The target was an ACT domain-containing protein from Roseovarius.

Target sequence: MEARFYCCDPLNTVSRVMDTARRMGLGFSTMSFDRTEDSLYVFDIVLSDPPEHLARNFIDRIANFVDLEPGQGA

Starting nanobody (VHH), numbered sequentially along the chain: EVQLVESGGGLVQPGGSLRLSCAASGFTYSIRLMSWVRQAPGKGLEWIGRIQLRGYTNYNPSLKSLVTISRDNSKNTLYLQMNSLRAEDTATYYCAKDGVEADIGGRTYLFFPYWGQGTTVTVSS

In silico complex, binder last:
Amino acid sequence: MEARFYCCDPLNTVSRVMDTARRMGLGFSTMSFDRTEDSLYVFDIVLSDPPEHLARNFIDRIANFVDLEPGQGA
Amino acid sequence: EVQLVESGGGLVQPGGSLRLSCAASGFTYSIRLMSWVRQAPGKGLEWIGRIQLRGYTNYNPSLKSLVTISRDNSKNTLYLQMNSLRAEDTATYYCAKDGVEADIGGRTYLFFPYWGQGTTVTVSS
């Protein structure tokens, strides 16, 4: 499974994504993180053959934090 | 409640120009990433481009020369300017709060949490 998202607050977003994967017991094949010239950050992640229901659950969870004020503190 | 409402669609002649608007309401914070997406009749979704809070944009390379995305943060409104329109640009145009693009089972999915209802653009003489 591959996922790509763009974010403006990479340290917060990447940390939450990685913690979510760890808590769900998901493994990585690859991940990459890159800054574009437009001050936009791209995070690419490839999960190691997750069960489909876990893949969907993972995507649903990360879609909520990368979309809701990625630079906003608590 | 969260809403995205597109407007400005209609009939336009080939070679014409049109500006679409997307009014966002019900968000407690400024939306950082927004996208425009279109769907031609009988076709799948086509991502047009996205815009950051500060105005930086990324475009689908095949549409880059046709479109310009902008936003007015004081009005929470997103714009899509389209020029030199062709019959193949006939579609329903959606604005969306950007999210995750995922490849599951070899297919690409756009997991965007909020979508507008769409506004229809018809390019015909």
């Amino acid at each position: 499974m591959e996922a790509r998202f763009y974010c403006c607050d990479p340290l917060n977003t990447v940390s939450r994504v990685m913690d979510t994967a760890r808590r769900m017991g998901l493994g990585f094949s690859t991940m990459s993180f890159d800054r574009t010239e437009d001050s936009l950050y791209v995070f690419d992640i490839v999960l190691s053959d997750p069960p489909e229901h876990l893949a969907r659950n993972f995507i649903d969870r990360i879609a909520n934090f990368v979309d809701l004020e990625p630079g906003q503190g608590a | 409640e969260v809403q995205l409402v597109e407007s400005g669609g209609g009939l336009v002649q080939p070679g014409g120009s049109l500006r679409l608007s997307c009014a966002a309401s019900g968000f407690t914070y400024s939306i950082r990433l927004m996208s425009w997406v279109r769907q031609a009749p009988g076709k799948g979704l086509e991502w047009i481009g996205r815009i950051q809070l500060r105005g930086y944009t990324n475009y689908n390379p095949s549409l880059k020369s046709l479109v310009t995305i902008s936003r007015d943060n004081s009005k929470n409104t997103l714009y899509l300017q389209m020029n030199s329109l062709r019959a193949e640009d006939t579609a329903t145009y959606y604005c969306a709060k950007d999210g995750v693009e995922a490849d599951i089972g070899g297919r690409t999915y756009l997991f965007f949490p909020y979508w507008g209802q769409g506004t229809t653009v018809t390019v015909s003489s």

All structures and effects on binding were computed rather than measured, by predicting each complex and scoring its interface.

## Round 1

The binder received N58→T in CDR2 and I104→N in CDR3. N58 had grazed target L40, and I104 had rested on target M1. The variant was far inferior by the score, so the starting design remained the baseline. No reliable pose emerged. Losing a hydrophobic contact may have mattered, but the substitutions were not tested separately.

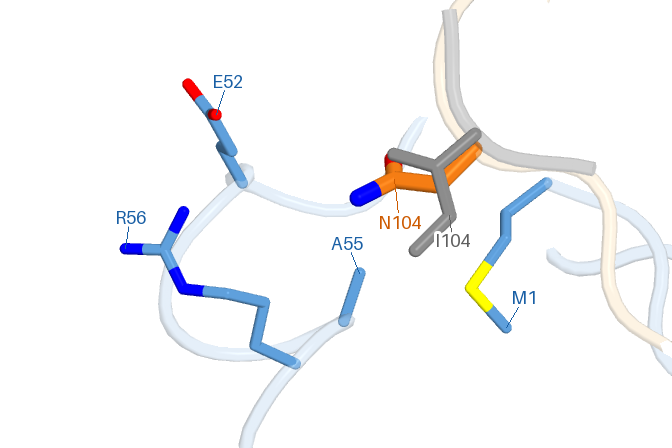
Binder I104→N, with the old side chain in gray, the new one in orange, and target M1, E52, A55 and R56 in blue. Only one of the repeated predictions is pictured each time, with dashes for its possible hydrogen bonds; the text counts only contacts that most of the models share.

## Round 2

G99→R and I104→L both altered CDR3, where G99 had lightly touched target F5 and V66 and I104 lay against target M1. By the score, the pair was inferior and was dropped. The complex could not be modelled with confidence. Arginine may have needed more room than the glycine site offered, though leucine's different shape could also have contributed.

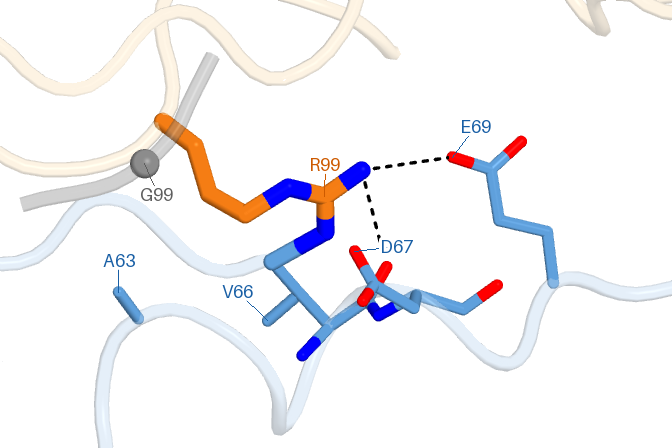
Binder G99→R with target A63, V66, D67 and E69.

## Round 3

Y56→S and F111→A replaced two binder aromatics, which had leaned on target D38 and I59, respectively. This variant was superior by the score and became the baseline.

The pose shifted, leaving S56 just touching target E37 and A111 brushing target I59 and A63. Binder R32 reached target L40, and binder Q52 moved its hydrogen bond from the target's D38 backbone to T36. Binder D103 no longer lay near the like charge of target E2, although binder R50 approached target R4. The smaller side chains may have let the whole nanobody settle differently.

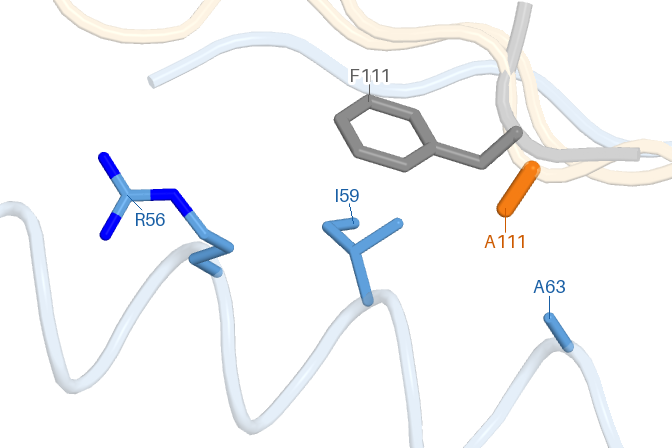
Binder F111→A with target R56, I59 and A63.

## Round 4

The binder substitutions were Q52→F, R54→G and E101→D. Q52 had hydrogen-bonded to target T36 and contacted E37 and L40. R54 had engaged target E37 and formed a salt bridge with D38, while E101 paired backbones with target R4. The combination proved inferior by the score and was not kept.

F52 lay against target Y6 and L40, and D101 preserved the backbone bond, but G54 made no lasting contact. Losing the arginine beside an acidic target loop was a plausible cost.

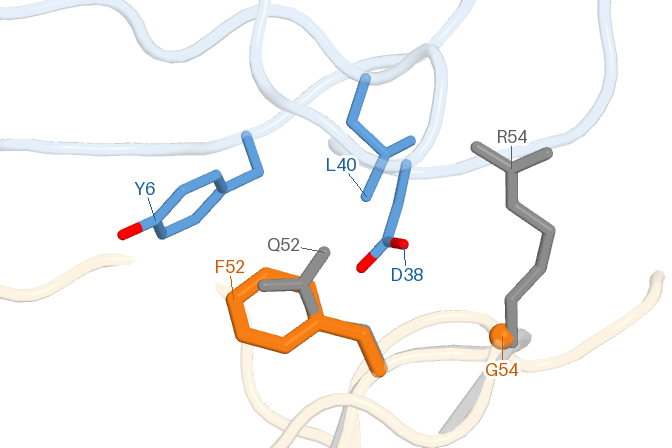
Binder Q52→F and R54→G with target Y6, D38 and L40, the old binder overlaid on the new pose.

## Round 5

K97→N changed a CDR3 lysine that only skimmed target D67. The result was far inferior by the score, and the baseline stood. No dependable pose was found. So light a contact hardly explained the loss, though a positive charge near the target's acidic D67 and E69 may have helped.

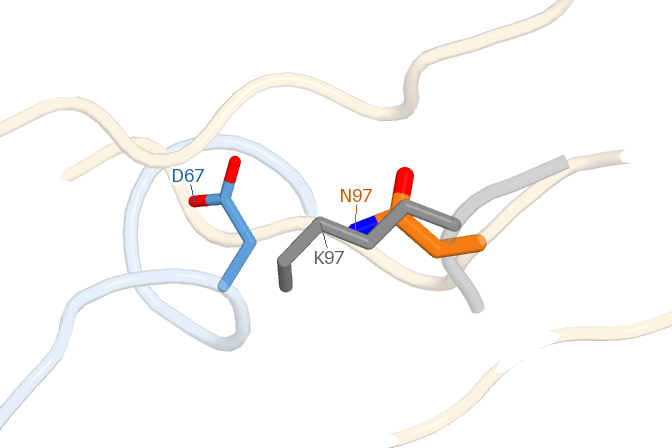
Binder K97→N with target D67, the variant overlaid on the earlier pose.

## Round 6

V100→W was paired with G105→T in CDR3. V100 had nestled among target F5, I59, I62, A63 and V66, and G105 had grazed target E52. Far inferior by the score, the variant was discarded. Its placement was uncertain. Tryptophan was probably too bulky for this hydrophobic patch between strand and helix, although replacing glycine could also have strained the binder's loop.

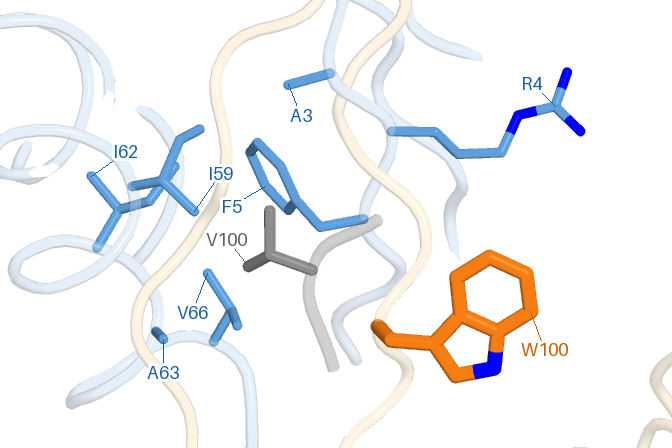
Binder V100→W with target F5, I59, I62, A63 and V66, overlaid on the earlier pose.

## Round 7

This round combined binder L53→T, D98→E and A102→R. The L53 backbone had bonded to target E37, D98 had brushed target Y6, and A102 had sat against target A3 and I59. The set was far inferior by the score and was left behind. It gave no trustworthy pose. One possible cause was a long, charged arginine at a small nonpolar contact.

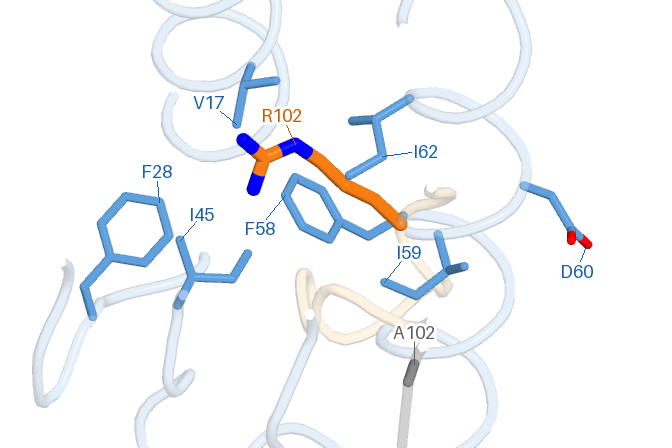
Binder A102→R with target residues including F58, I59, D60 and I62, overlaid on the earlier pose.

## Round 8

D103→R reversed the charge of a CDR3 residue whose backbone paired with that of target E2. By the score it was far superior, and it became the baseline.

R103 kept the backbone bond. Binder N58 gained a hydrogen bond to target R4, and binder K97 met target E69. The binder lost R32's salt bridge to target E69 and the backbone bonds from L53 and R54 to target E37. A positive charge probably suited the surroundings of acidic E2 better, although no new salt bridge appeared.

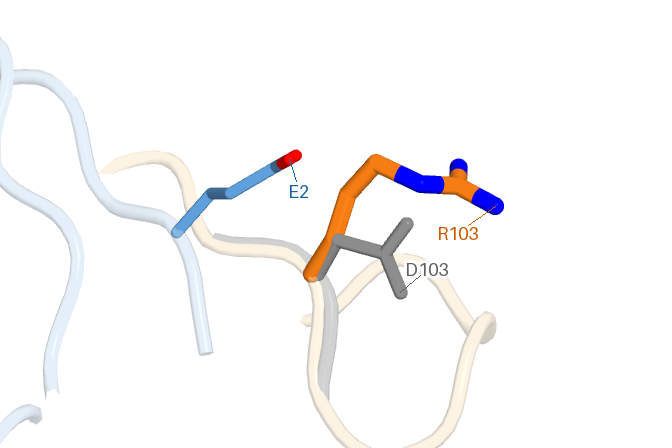
Binder D103→R with target E2.

## Round 9

G105→D added a side chain where CDR3 had made glancing contact with target E52. The substitution was inferior by the score, so glycine stayed. Binder R54 regained its backbone bond to target E37, but D105 placed a negative charge close to target E52, making repulsion the likely cost.

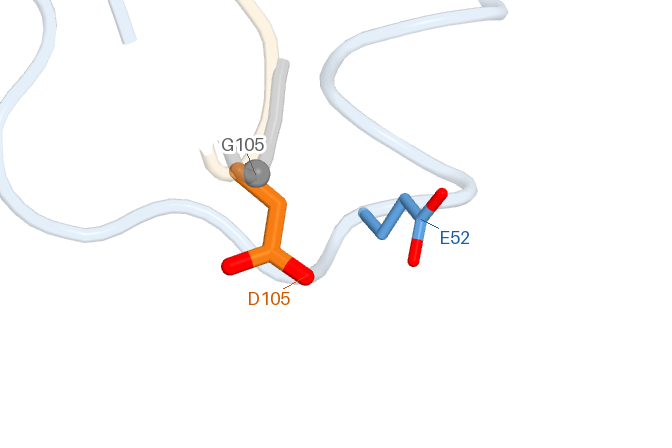
Binder G105→D with target E52.

## Round 10

The binder took Q52→F, E101→Y and P113→A. Q52 had only loosely touched target Y6, T36, D38 and L40. E101 had paired backbones with target R4, and P113 had no persistent contact. Together they were superior by the score, and all three entered the baseline.

F52 packed against target Y6 and L40, Y101 retained the backbone bond, and A113 stayed off the interface. Binder N58 switched its hydrogen bond from target R4 to Y6, and binder K97 eased away from target E69. Aromatic packing may have helped, but no substitution could be credited alone. Q52→F had also featured in the inferior round 4 variant, which lacked R54, so context seemed to matter.

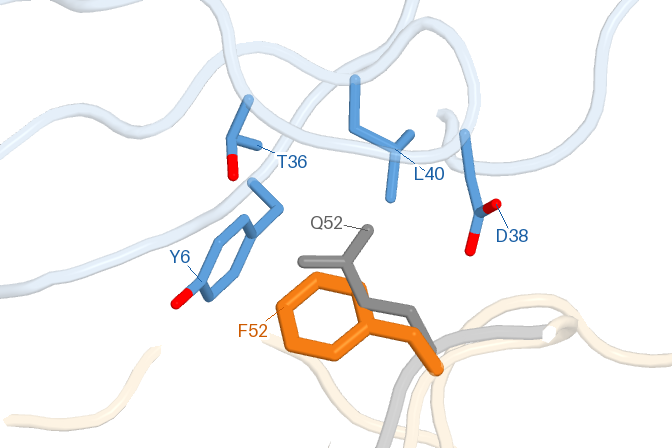
Binder Q52→F with target Y6, T36, D38 and L40.

## Round 11

V100→M and Y101→R changed neighbors in CDR3. V100 had contacted target F5, I59, I62 and A63, while Y101 bonded to the target's R4 backbone. The pair came out far inferior by the score and was dropped. M100 traded target A63 for V66, and R101 kept the backbone bond but brought its charge near target R4. Repulsion, a poorer hydrophobic fit or both could have been responsible.

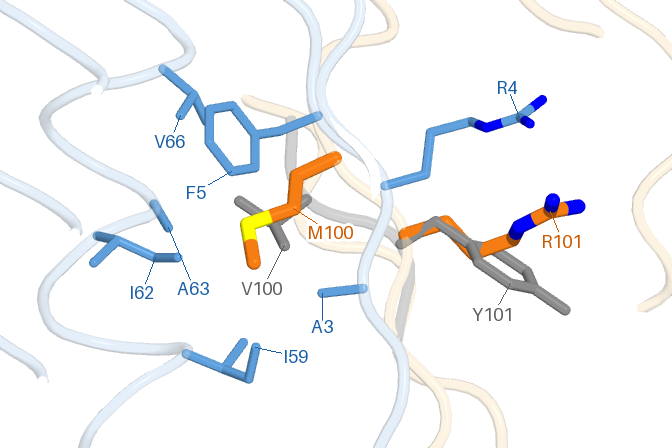
Binder V100→M and Y101→R with target R4, F5, I59, I62, A63 and V66.

## Round 12

R32→F in CDR1 accompanied I104→Y in CDR3. R32 had hydrogen-bonded to target D38 and E69 and touched P70, and I104 had lain across target M1, E52, A55 and R56. The baseline held, as this variant was far inferior by the score.

F32 contacted target D67, L68 and E69 without arginine's hydrogen bonds. Y104 bonded to the target backbone at P50 and E52 but lost R56. Phenylalanine may have been a poor partner for the acidic loop, or tyrosine a poor fit against the helix.

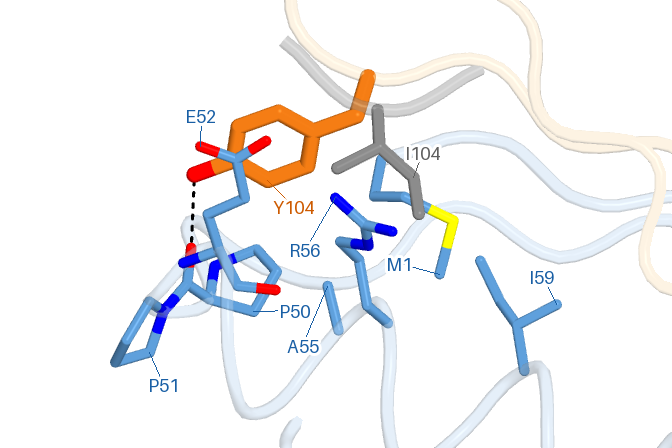
Binder I104→Y with target M1, P50, E52, A55 and R56.

## Round 13

The binder carried L53→S, V100→I and A113→P. The L53 backbone had bonded to target D38, V100 had occupied the patch around target F5 and I59, and A113 had no stable contact. The outcome was inferior by the score, and none was retained. I100 kept valine's contacts and added target V66, while neither S53 nor P113 engaged the target. The lost D38 bond or crowding by isoleucine may have outweighed the added contact.

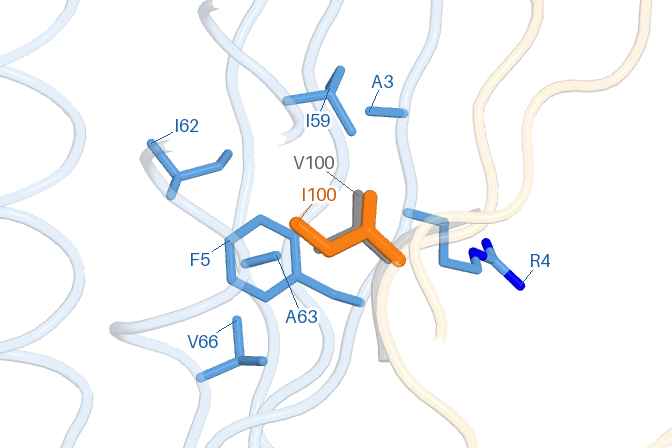
Binder V100→I with target F5, I59, I62, A63 and V66.

## Round 14

Binder R50→K came with I104→R. R50 had rested on target Y6 near the like charge of R4, and I104 had spanned target M1 and the nearby helix. This pair was far inferior by the score and was set aside.

K50 hydrogen-bonded to target Y6, and R104 formed salt bridges with target D49 and E52. However, binder V100 lost its packing with target F5, as did binder Y109 with target I59. The new polar contacts apparently did not compensate for the lost hydrophobic ones.

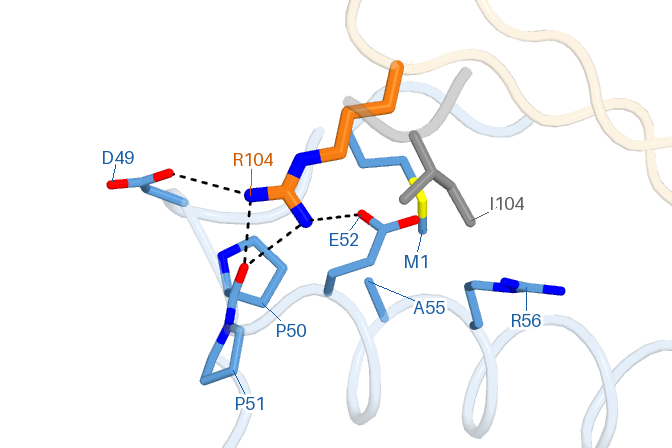
Binder I104→R with target M1, D49, P50 and E52.

## Round 15

L53→S, R54→N and V100→P were made together in the binder. L53 had held target D38 through a backbone bond and R54 through a salt bridge, while V100 sat in the target's hydrophobic patch. By the score the variant was far inferior, leaving the baseline unchanged. No convincing pose was obtained. Proline may have distorted CDR3 beside its backbone pairing, and asparagine could not supply the salt bridge.

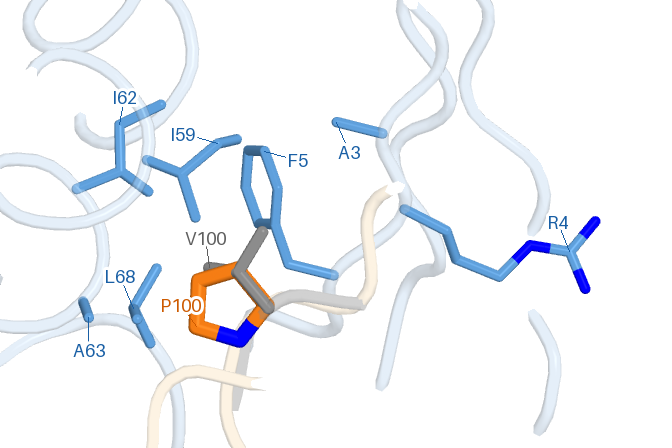
Binder V100→P with target R4, F5, I59, I62 and A63.

## Round 16

Y29→R and F52→Y altered binder rings that had contacted target E69 and Q72, and target Y6 and L40, respectively. The variant was inferior by the score and was not adopted. R29 bonded to the target's P70 backbone in place of the earlier packing. Y52 added target E37, but binder N58 lost its bond to target Y6. Either loss might have accounted for the decline.

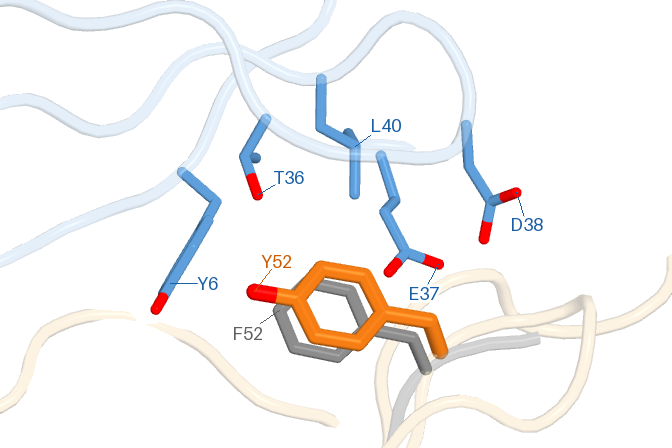
Binder F52→Y with target Y6, E37 and L40.

## Round 17

Y109→N replaced a CDR3 tyrosine that had lain along target R56, I59 and D60 and hydrogen-bonded to D60. This single substitution was far inferior by the score, so tyrosine remained. N109 scarcely reached target R56 and I59, and binder V100 lost its packing with target F5. Asparagine was probably too short to cover the helix and reach D60.

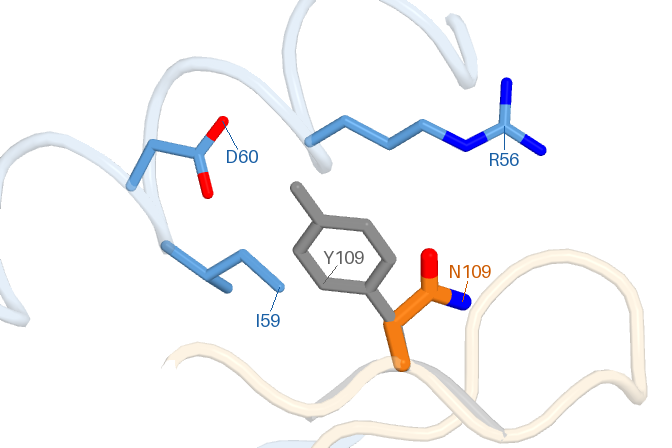
Binder Y109→N with target R56, I59 and D60.

## Round 18

The binder received L33→Y, K97→R and D98→V. L33 had pressed against target Y6, K97 had grazed target E69, and D98 had skimmed target Y6 and L68. The trio was far inferior by the score and was discarded.

Y33 hydrogen-bonded to target D67, R97 formed salt bridges with target D67 and E69, and V98 had no lasting contact. Binder N58 lost its bond to target Y6, and binder V100 its packing with target F5. These losses may have outweighed the gains.

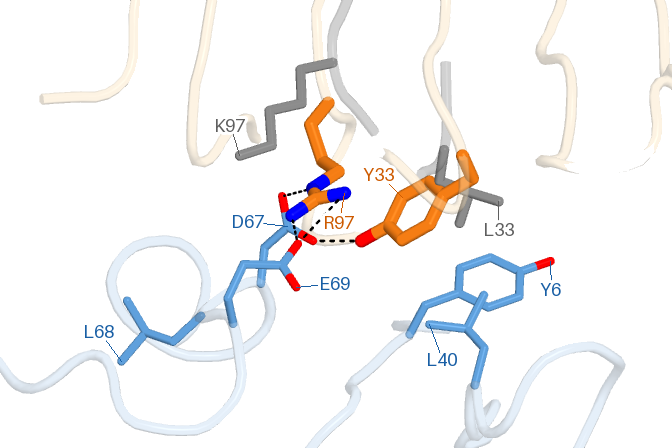
Binder L33→Y and K97→R with target Y6, L40, D67, L68 and E69.

## Round 19

A111→P changed a CDR3 residue in faint contact with target I59, D60 and A63. Proline was far inferior by the score, and alanine was kept. The binder could not be placed reliably. With so little contact at stake, a disturbed loop backbone seemed the likelier cause.

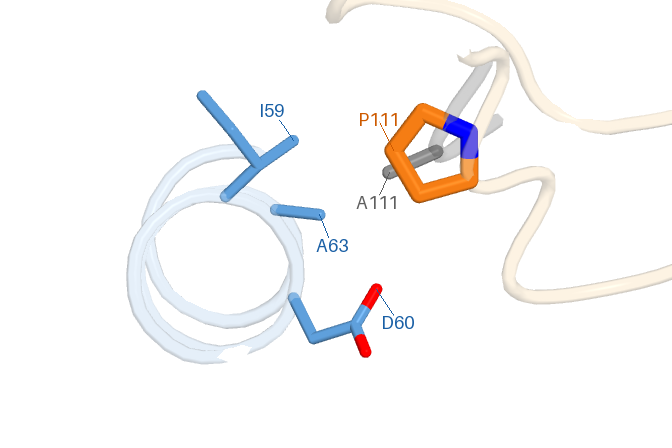
Binder A111→P with target I59, D60 and A63.

## Overall result and design preferences

The best design was the round 10 variant, far superior to the start by the score and with a confidently predicted interface. It carried Q52→F, Y56→S, E101→Y, D103→R, F111→A and P113→A.

Final sequence: EVQLVESGGGLVQPGGSLRLSCAASGFTYSIRLMSWVRQAPGKGLEWIGRIFLRGSTNYNPSLKSLVTISRDNSKNTLYLQMNSLRAEDTATYYCAKDGVYARIGGRTYLAFAYWGQGTTVTVSS

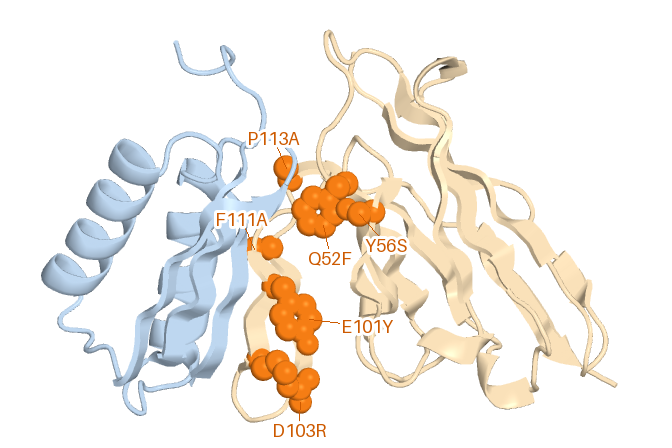
The final complex, with the target in pale blue, the binder in pale orange and side chains that differ from the start as orange spheres.

The predictions favored a CDR3 whose backbone at 101 and 103 paired with the target strand at R4 and E2, with arginine preferred to aspartate at 103. Around that pairing, they favored compact nonpolar binder residues, V100, A102 and I104, against the target's strand and helix, and binder Y109 covering the helix and bonding to target D60. Every replacement at binder 100, 102 or 104 fared worse, though always alongside other substitutions.

Elsewhere, the favored binder set L33, R50 and aromatic F52 against target Y6. It faced the target's acidic loops with Y29 and the basic R32, R54 and K97, and had small residues at 56 and 111.

Single substitutions argued against asparagine at binder 97 or 109, an acid at 105 and proline at 111. Combined ones suggested avoiding extra bulk at 100 and 102 and a positive charge at 101. Variants that gained salt bridges while losing hydrophobic packing in CDR3 were predicted to bind less well.